Client: Let's start with the surface this binder covers. The target is a nuclear transport factor 2 family protein from Capnocytophaga, and the binder is an 86-residue helical minibinder.
Target sequence: MKELLVTYYKGFAQKANWEQTLDEDFVFIMNDGEPLLGKQAYVKMCRNFCKNYQTMRVNQTIIEGDNAFVLGNYDWILPDGSTQSGNVAEIWKAENGLLKELKIYFHQ
Starting binder sequence: SPLRRALAQAYEQRVTRLAKKISETDDGEKKREWRKELSESIRLFYEVAGGLALFKVAAYLSAYDDIDYDAMDLPPEIIAYLKSFA

Consultant: The binder sits on a largely greasy face of the target. Strand residues M30, Y74, W76, I77, L78 and F106 supply much of it, M45 and F49 add to it from a helix, and polar N48 and N52 lie on that same helix. A loop from N31 to L37 forms one edge and includes the acidic E34. The binder's helix 1 runs along that loop, helix 3 crosses the greasy centre, and helix 4 reaches I77, L78, P79 and N52. Nobody has tested binding at the bench here: the structures and the effects of mutations are all computed by a prediction model.

Client: The first step is Y60V, in helix 3. Y60 packs against the target's M30 and its side chain hydrogen-bonds to M30's backbone. What's the verdict on Y60V?

Consultant: Unfavourable, with weaker predicted binding. V60 has no reliably placed contacts. Valine has no hydroxyl, so it can't make tyrosine's hydrogen bond, which probably explains the loss. The starting design stays the current lead.

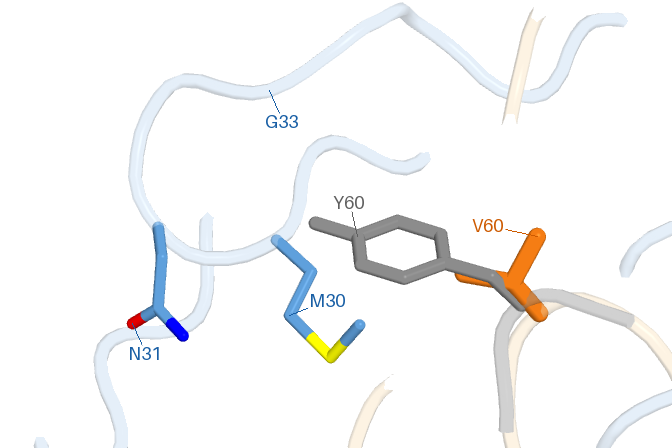
Close-up of Y60V near the target's M30, N31 and G33, with the old side chain gray, the new one orange and the target's residues blue. Dashes in these pictures mark polar contacts in a single prediction; a bond that most other predictions lack is treated as absent in the text.

Client: Next, a pair: F45L in helix 2 and A59L in helix 3. F45 has no steady contact with the target, while A59 sits against the target's F49. Statement: F45L with A59L would impair recognition of the target. True?

Consultant: Not true; recognition is predicted to improve. L59 now packs on the target's M45 as well as F49, while L45 still has no steady contact. The larger greasy side chain at 59 is a likely contributor, but the mutations aren't separated, so neither gets sole credit. Both carry forward in the current lead.

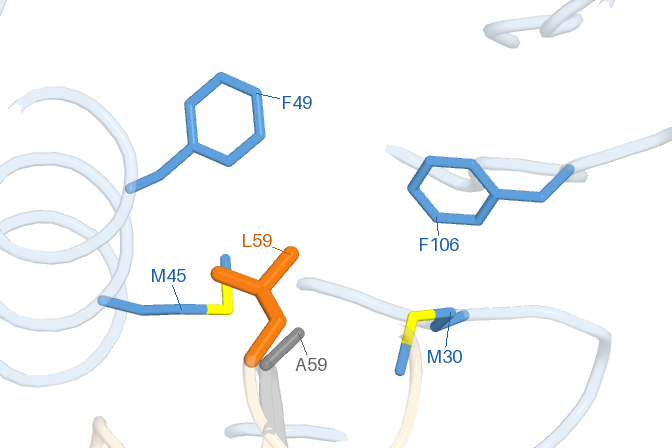
Close-up of A59L beside the target's M30, M45, F49 and F106.

Client: Now K56M, also in helix 3. K56 lies against the target's M30 and F106. Does K56M compromise binding relative to the current lead?

Consultant: No, it roughly matches it in the predictions. M56 keeps the same two neighbours, so the lysine's charge probably matters little here. The current lead keeps K56.

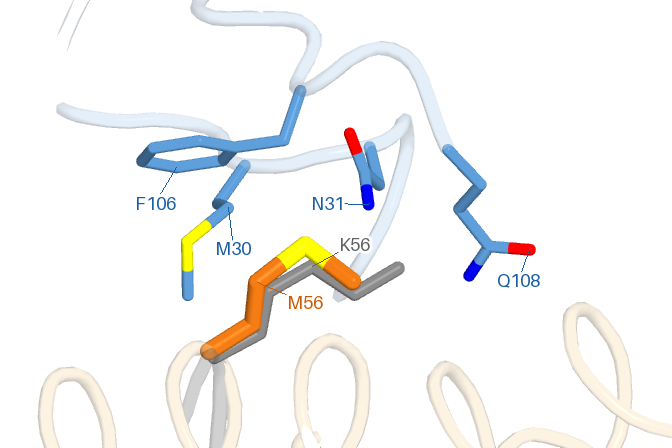
Close-up of K56M with the target's M30, N31, F106 and Q108.

Client: Then F55R, in the middle of helix 3. F55 packs among the target's F49, Y53, W76 and F106. Is F55R likely to make the binder stickier toward the target?

Consultant: No, likely far less sticky, by a large predicted margin. R55 has no dependable position against the target. A charged side chain is probably a poor replacement for an aromatic ring in such greasy surroundings. F55 stays.

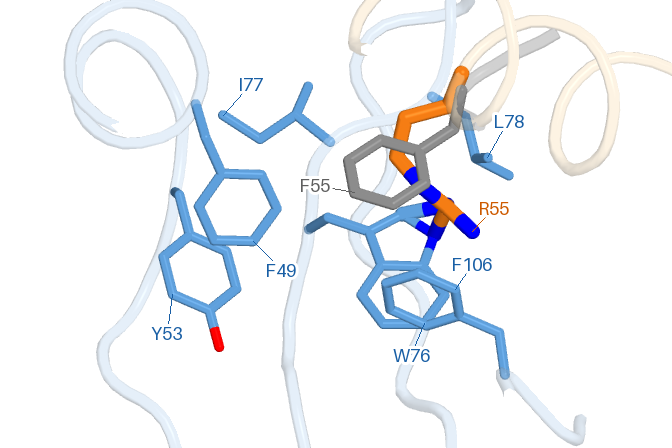
Close-up of F55R among the target's F49, Y53, W76, I77, L78 and F106.

Client: The next step pairs Y81I with S84K, both in helix 4. Y81 packs on the target's I77, L78 and P79, and its side chain hydrogen-bonds to I77's backbone. S84 uses its own backbone to hydrogen-bond N52. Is the pair deleterious to binding of the target?

Consultant: Yes, deleterious according to the model. Neither I81 nor K84 settles into a reliable contact. Isoleucine can't replace the tyrosine's hydroxyl, which may be part of the problem, but the pair doesn't show how much each mutation costs. The current lead is unchanged.

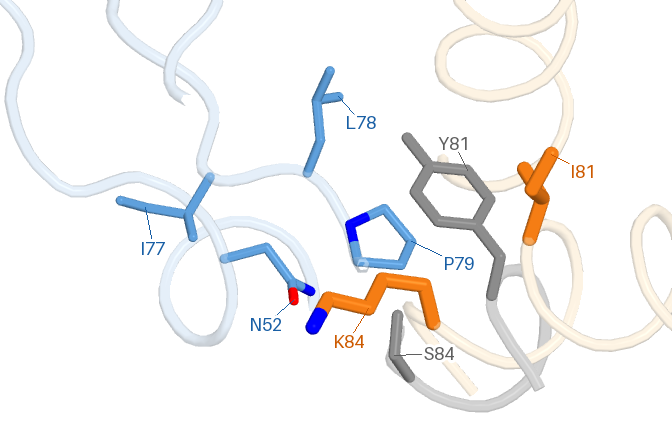
Close-up of Y81I and S84K near the target's N52, I77, L78 and P79.

Client: Back to position 56, this time with K56R. K56 still touches the target's M30 and F106. What's the verdict on K56R?

Consultant: Favourable: predicted binding improves. R56 keeps both contacts and adds the target's N31. Elsewhere, the binder's Y46 now packs on P79. Arginine's larger head group probably helps it cover more of this edge. K56R joins the current lead.

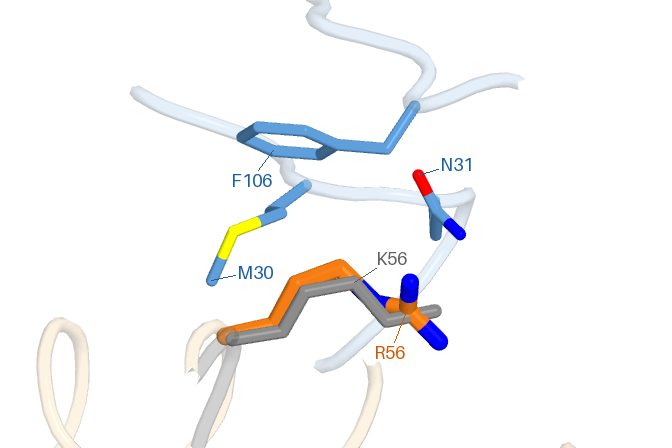
Close-up of K56R with the target's M30, N31 and F106.

Client: Now F55I together with L59P, both in helix 3. F55 packs on the target's F49, Y53, W76 and F106; L59 packs on M45 and F49. Statement: this pair would impair recognition of the target. True?

Consultant: True, recognition is predicted to be impaired. I55 keeps W76 and picks up L78 but loses the other three, and P59 keeps only F49. Proline tends to disrupt helices, so it may add to the damage, though the two effects can't be separated. The current lead keeps F55 and L59.

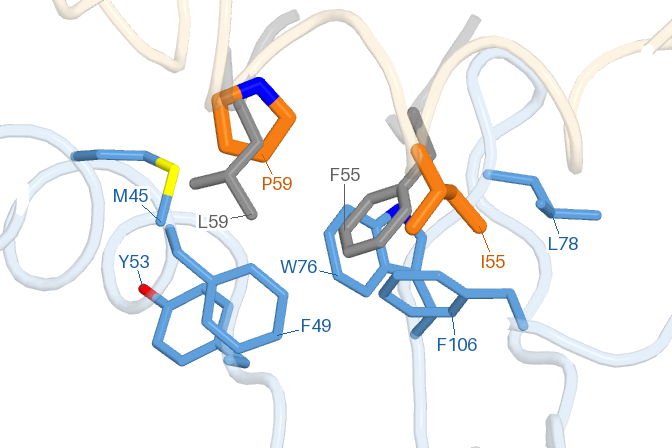
Close-up of F55I and L59P by the target's M45, F49, Y53, W76, L78 and F106.

Client: Next come R56I and L59F. R56 touches the target's M30, N31 and F106, and L59 packs on M45 and F49. Does this pair compromise binding relative to the current lead?

Consultant: Yes, the model has it compromising binding. I56 loses N31, while F59 holds its two contacts and gains F106. Isoleucine's shorter reach could account for the lost contact, but the pair leaves open whether phenylalanine at 59 helps or hurts. Neither mutation is kept.

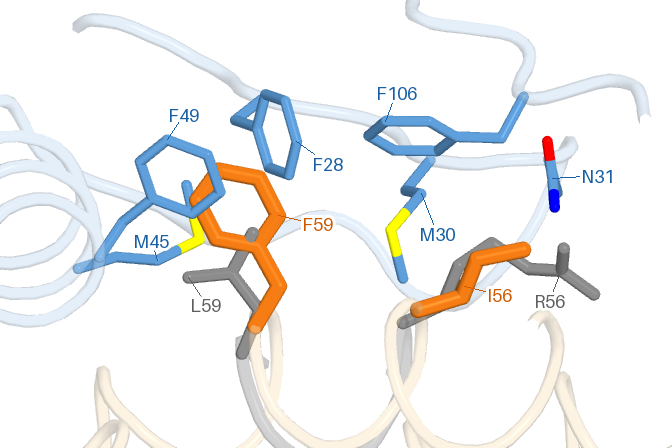
Close-up of R56I and L59F around the target's F28, M30, N31, M45, F49 and F106.

Client: Let's take position 59 alone, with L59T. L59 packs on the target's M45 and F49. Is L59T likely to make the binder stickier toward the target?

Consultant: No, likely less sticky, on the model's ranking. T59 still touches both residues, and the binder's E12 even gains a hydrogen bond to N31. Threonine is smaller and more polar than leucine, so it probably fills this greasy spot less well. L59 stays.

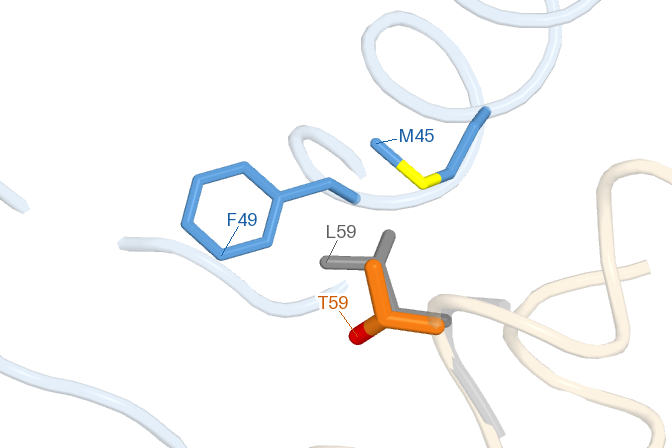
Close-up of L59T against the target's M45 and F49.

Client: Now Y81L, alone in helix 4. Y81 packs on the target's I77, L78 and P79, with its side chain hydrogen-bonded to I77's backbone. Is Y81L deleterious to binding of the target?

Consultant: Yes, strongly so in the prediction. L81 keeps only a marginal contact with P79. Leucine is greasy but has no hydroxyl, so the missing hydrogen bond is a likely part of the cost. The current lead keeps Y81.

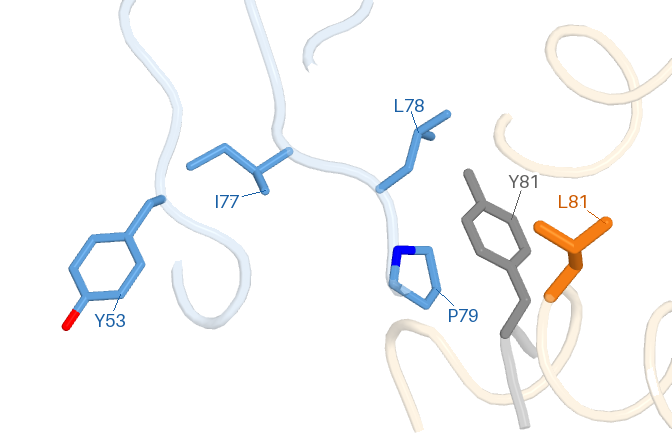
Close-up of Y81L near the target's Y53, I77, L78 and P79.

Client: The next pair is S84A and F85Y, at the end of helix 4. S84 makes a backbone hydrogen bond to the target's N52. F85 makes one to N48 and packs on Y53. What's the verdict on the pair?

Consultant: Unfavourable, with weaker predicted binding. A84 keeps its backbone bond, but Y85 swaps both of F85's contacts for packing on N52. That points towards position 85, where the added hydroxyl may fit poorly, though the pair can't prove it. The current lead stands.

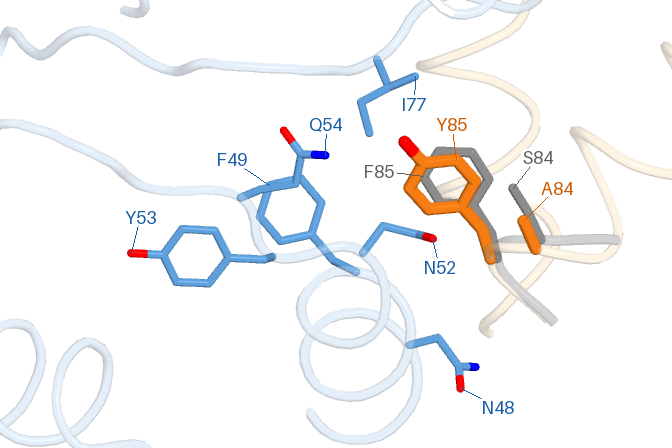
Close-up of S84A and F85Y with the target's N48, F49, N52, Y53, Q54 and I77.

Client: So try F85V alone. F85 has that backbone bond to the target's N48 and packs on Y53. Statement: F85V would impair recognition of the target. True?

Consultant: True, recognition is expected to be impaired. V85 only grazes N48, K51 and N52, and the contact with Y53 is gone. Valine is smaller and has no aromatic ring, so it probably covers too little here. F85 stays.

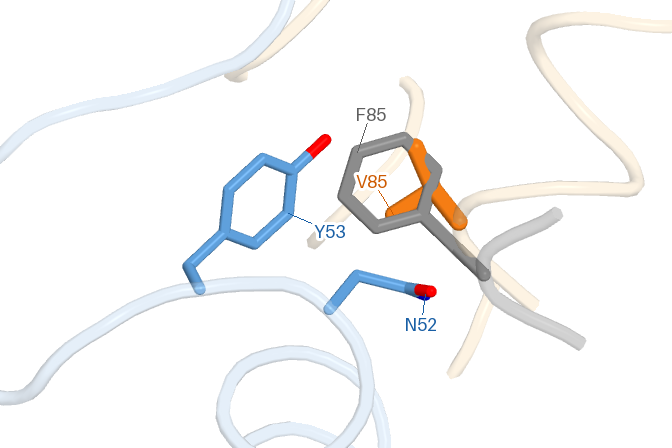
Close-up of F85V beside the target's N52 and Y53.

Client: Next is L52Y, in helix 3. L52 packs on the target's W76, F106 and Q108. Does L52Y compromise binding relative to the current lead?

Consultant: Yes, it is predicted to compromise it. Y52 holds W76 and Q108 and gains a side-chain hydrogen bond to H107's backbone, but it loses F106. Contacts also disappear elsewhere, including S84's bond to N52. Tyrosine's extra bulk may be hard to accommodate, though the contacts don't settle the cause. L52 remains.

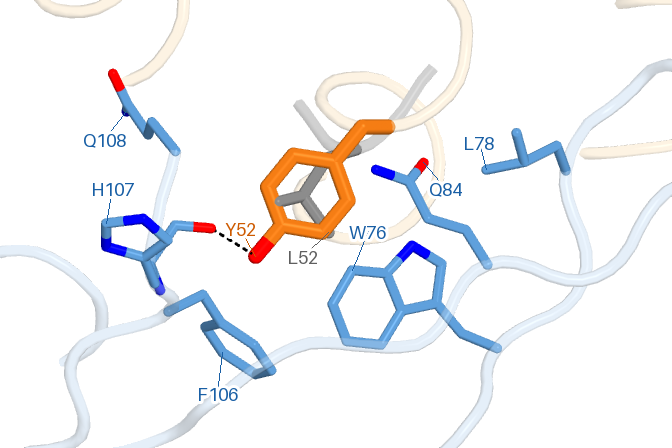
Close-up of L52Y near the target's W76, L78, Q84, F106, H107 and Q108.

Client: Back to helix 4 for F85S. F85 still pairs its backbone with the target's N48 and packs on Y53. Is F85S likely to make the binder stickier toward the target?

Consultant: No, likely less sticky by the model's estimate. S85 hydrogen-bonds to N52 but loses both of F85's contacts. One polar contact probably doesn't repay the loss of a large aromatic side chain. The current lead keeps F85.

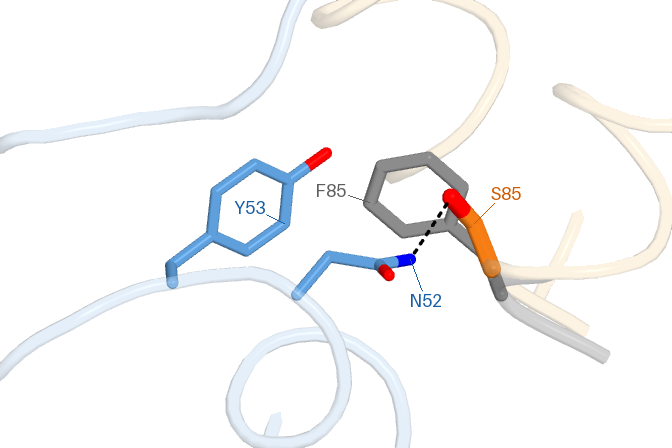
Close-up of F85S with the target's N52 and Y53.

Client: And L59Q, in helix 3? L59 packs on the target's M45 and F49. Is L59Q deleterious to binding of the target?

Consultant: Yes, deleterious in the prediction. Q59 still touches both residues, while R56 loses N31. Glutamine's polar amide is probably less at home than leucine beside these greasy side chains. L59 stays.

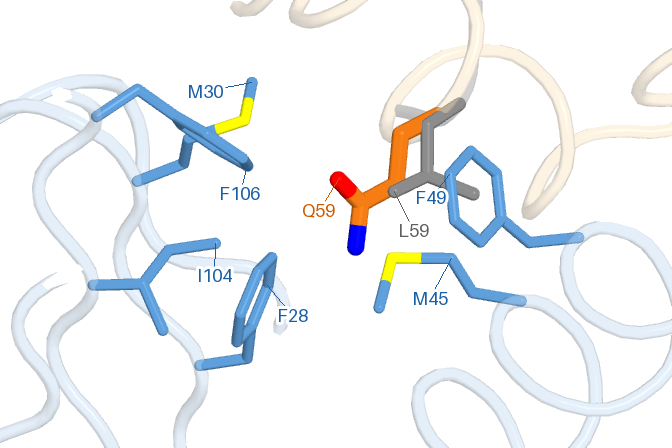
Close-up of L59Q among the target's F28, M30, M45, F49, I104 and F106.

Client: Now over to helix 1 for E12W. E12 makes only a glancing contact with the target's N31. What's the verdict on E12W?

Consultant: Favourable: predicted binding improves by a large margin. W12 packs on M30, N31 and G33, and its side chain hydrogen-bonds to the backbone of M30 and N31. Nearby, Q9 gains a hydrogen bond to N31's backbone. Tryptophan's large aromatic side chain probably covers much more of this loop than glutamate could. E12W enters the current lead.

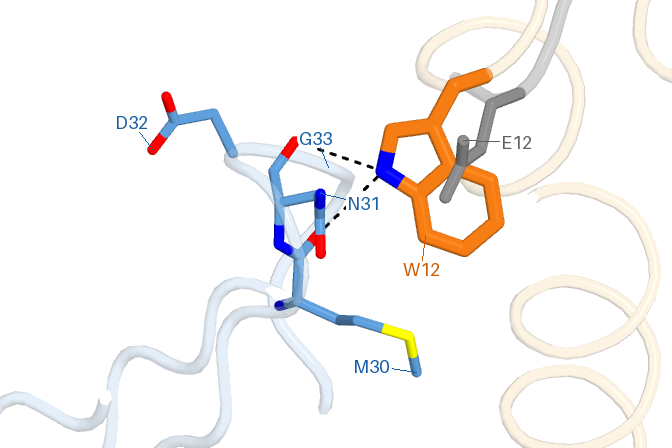
Close-up of E12W at the target's M30, N31, D32 and G33.

Client: Then Y60H with S62V, both in helix 3. Y60 packs on the target's M30, and its side chain hydrogen-bonds to E34's backbone. S62 packs on N48 and hydrogen-bonds to it through both backbone and side chain. Statement: this pair would impair recognition of the target. True?

Consultant: True, recognition is predicted to be impaired. H60 makes only faint contacts with F28, M30, E34 and L36, and V62 keeps its packing on N48 but neither hydrogen bond. Valine's side chain can't hydrogen-bond, which may contribute, but the two mutations aren't separated. The current lead is retained.

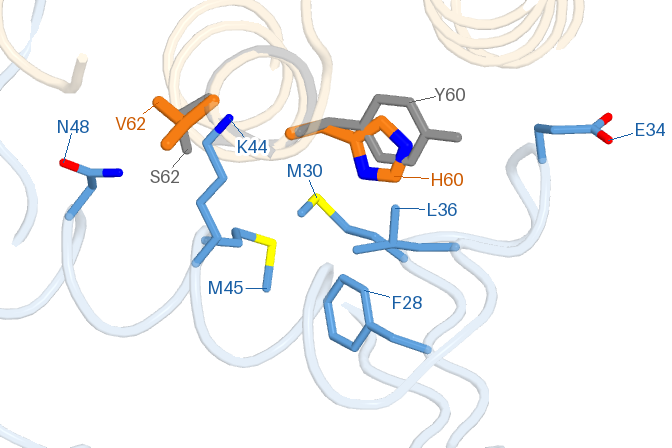
Close-up of Y60H and S62V by the target's F28, M30, E34, L36, K44, M45 and N48.

Client: Which design comes out on top, then?

Consultant: The one carrying E12W, F45L, K56R and A59L, which is predicted to bind far better than the starting design.
Final binder sequence: SPLRRALAQAYWQRVTRLAKKISETDDGEKKREWRKELSESIRLLYEVAGGLALFRVALYLSAYDDIDYDAMDLPPEIIAYLKSFA

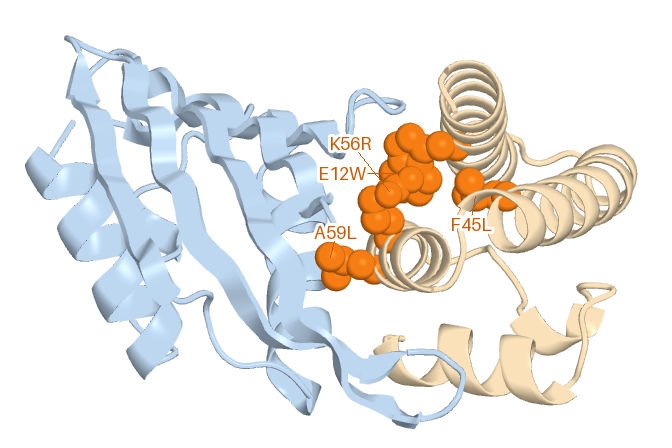
The whole final complex, with the target pale blue, the binder pale orange and the side chains that differ from the start shown as orange spheres.

Client: What does this target want from a binder?

Consultant: The predictions favor large greasy or aromatic side chains over the centre. F55 should stay aromatic: arginine is far worse, and isoleucine loses ground in a pair. Position 59 favors leucine over threonine or glutamine; phenylalanine and proline there were tried only in pairs. L52 is preferred to tyrosine.

In helix 4, Y81 offers both a ring and a hydroxyl, and leucine is a poor substitute. F85 outperforms valine and serine, and tyrosine also fares worse in a pair. At Y60, valine costs binding, while histidine's share of its pair's loss is unknown.

Along the loop edge, tryptophan at 12 brings the clearest predicted gain from a single mutation, and arginine at 56 beats lysine, with methionine about equal to lysine. K20 with the target's E34, and D65 with its K44, form modelled salt bridges that are sensible to keep, though neither is tested by mutation.

What to avoid is placing charge or small polar groups in the greasy centre, or trading a tyrosine's hydrogen bond for grease alone. A new hydrogen bond isn't enough by itself either: L52Y and F85S each gain one and are still predicted to bind less well.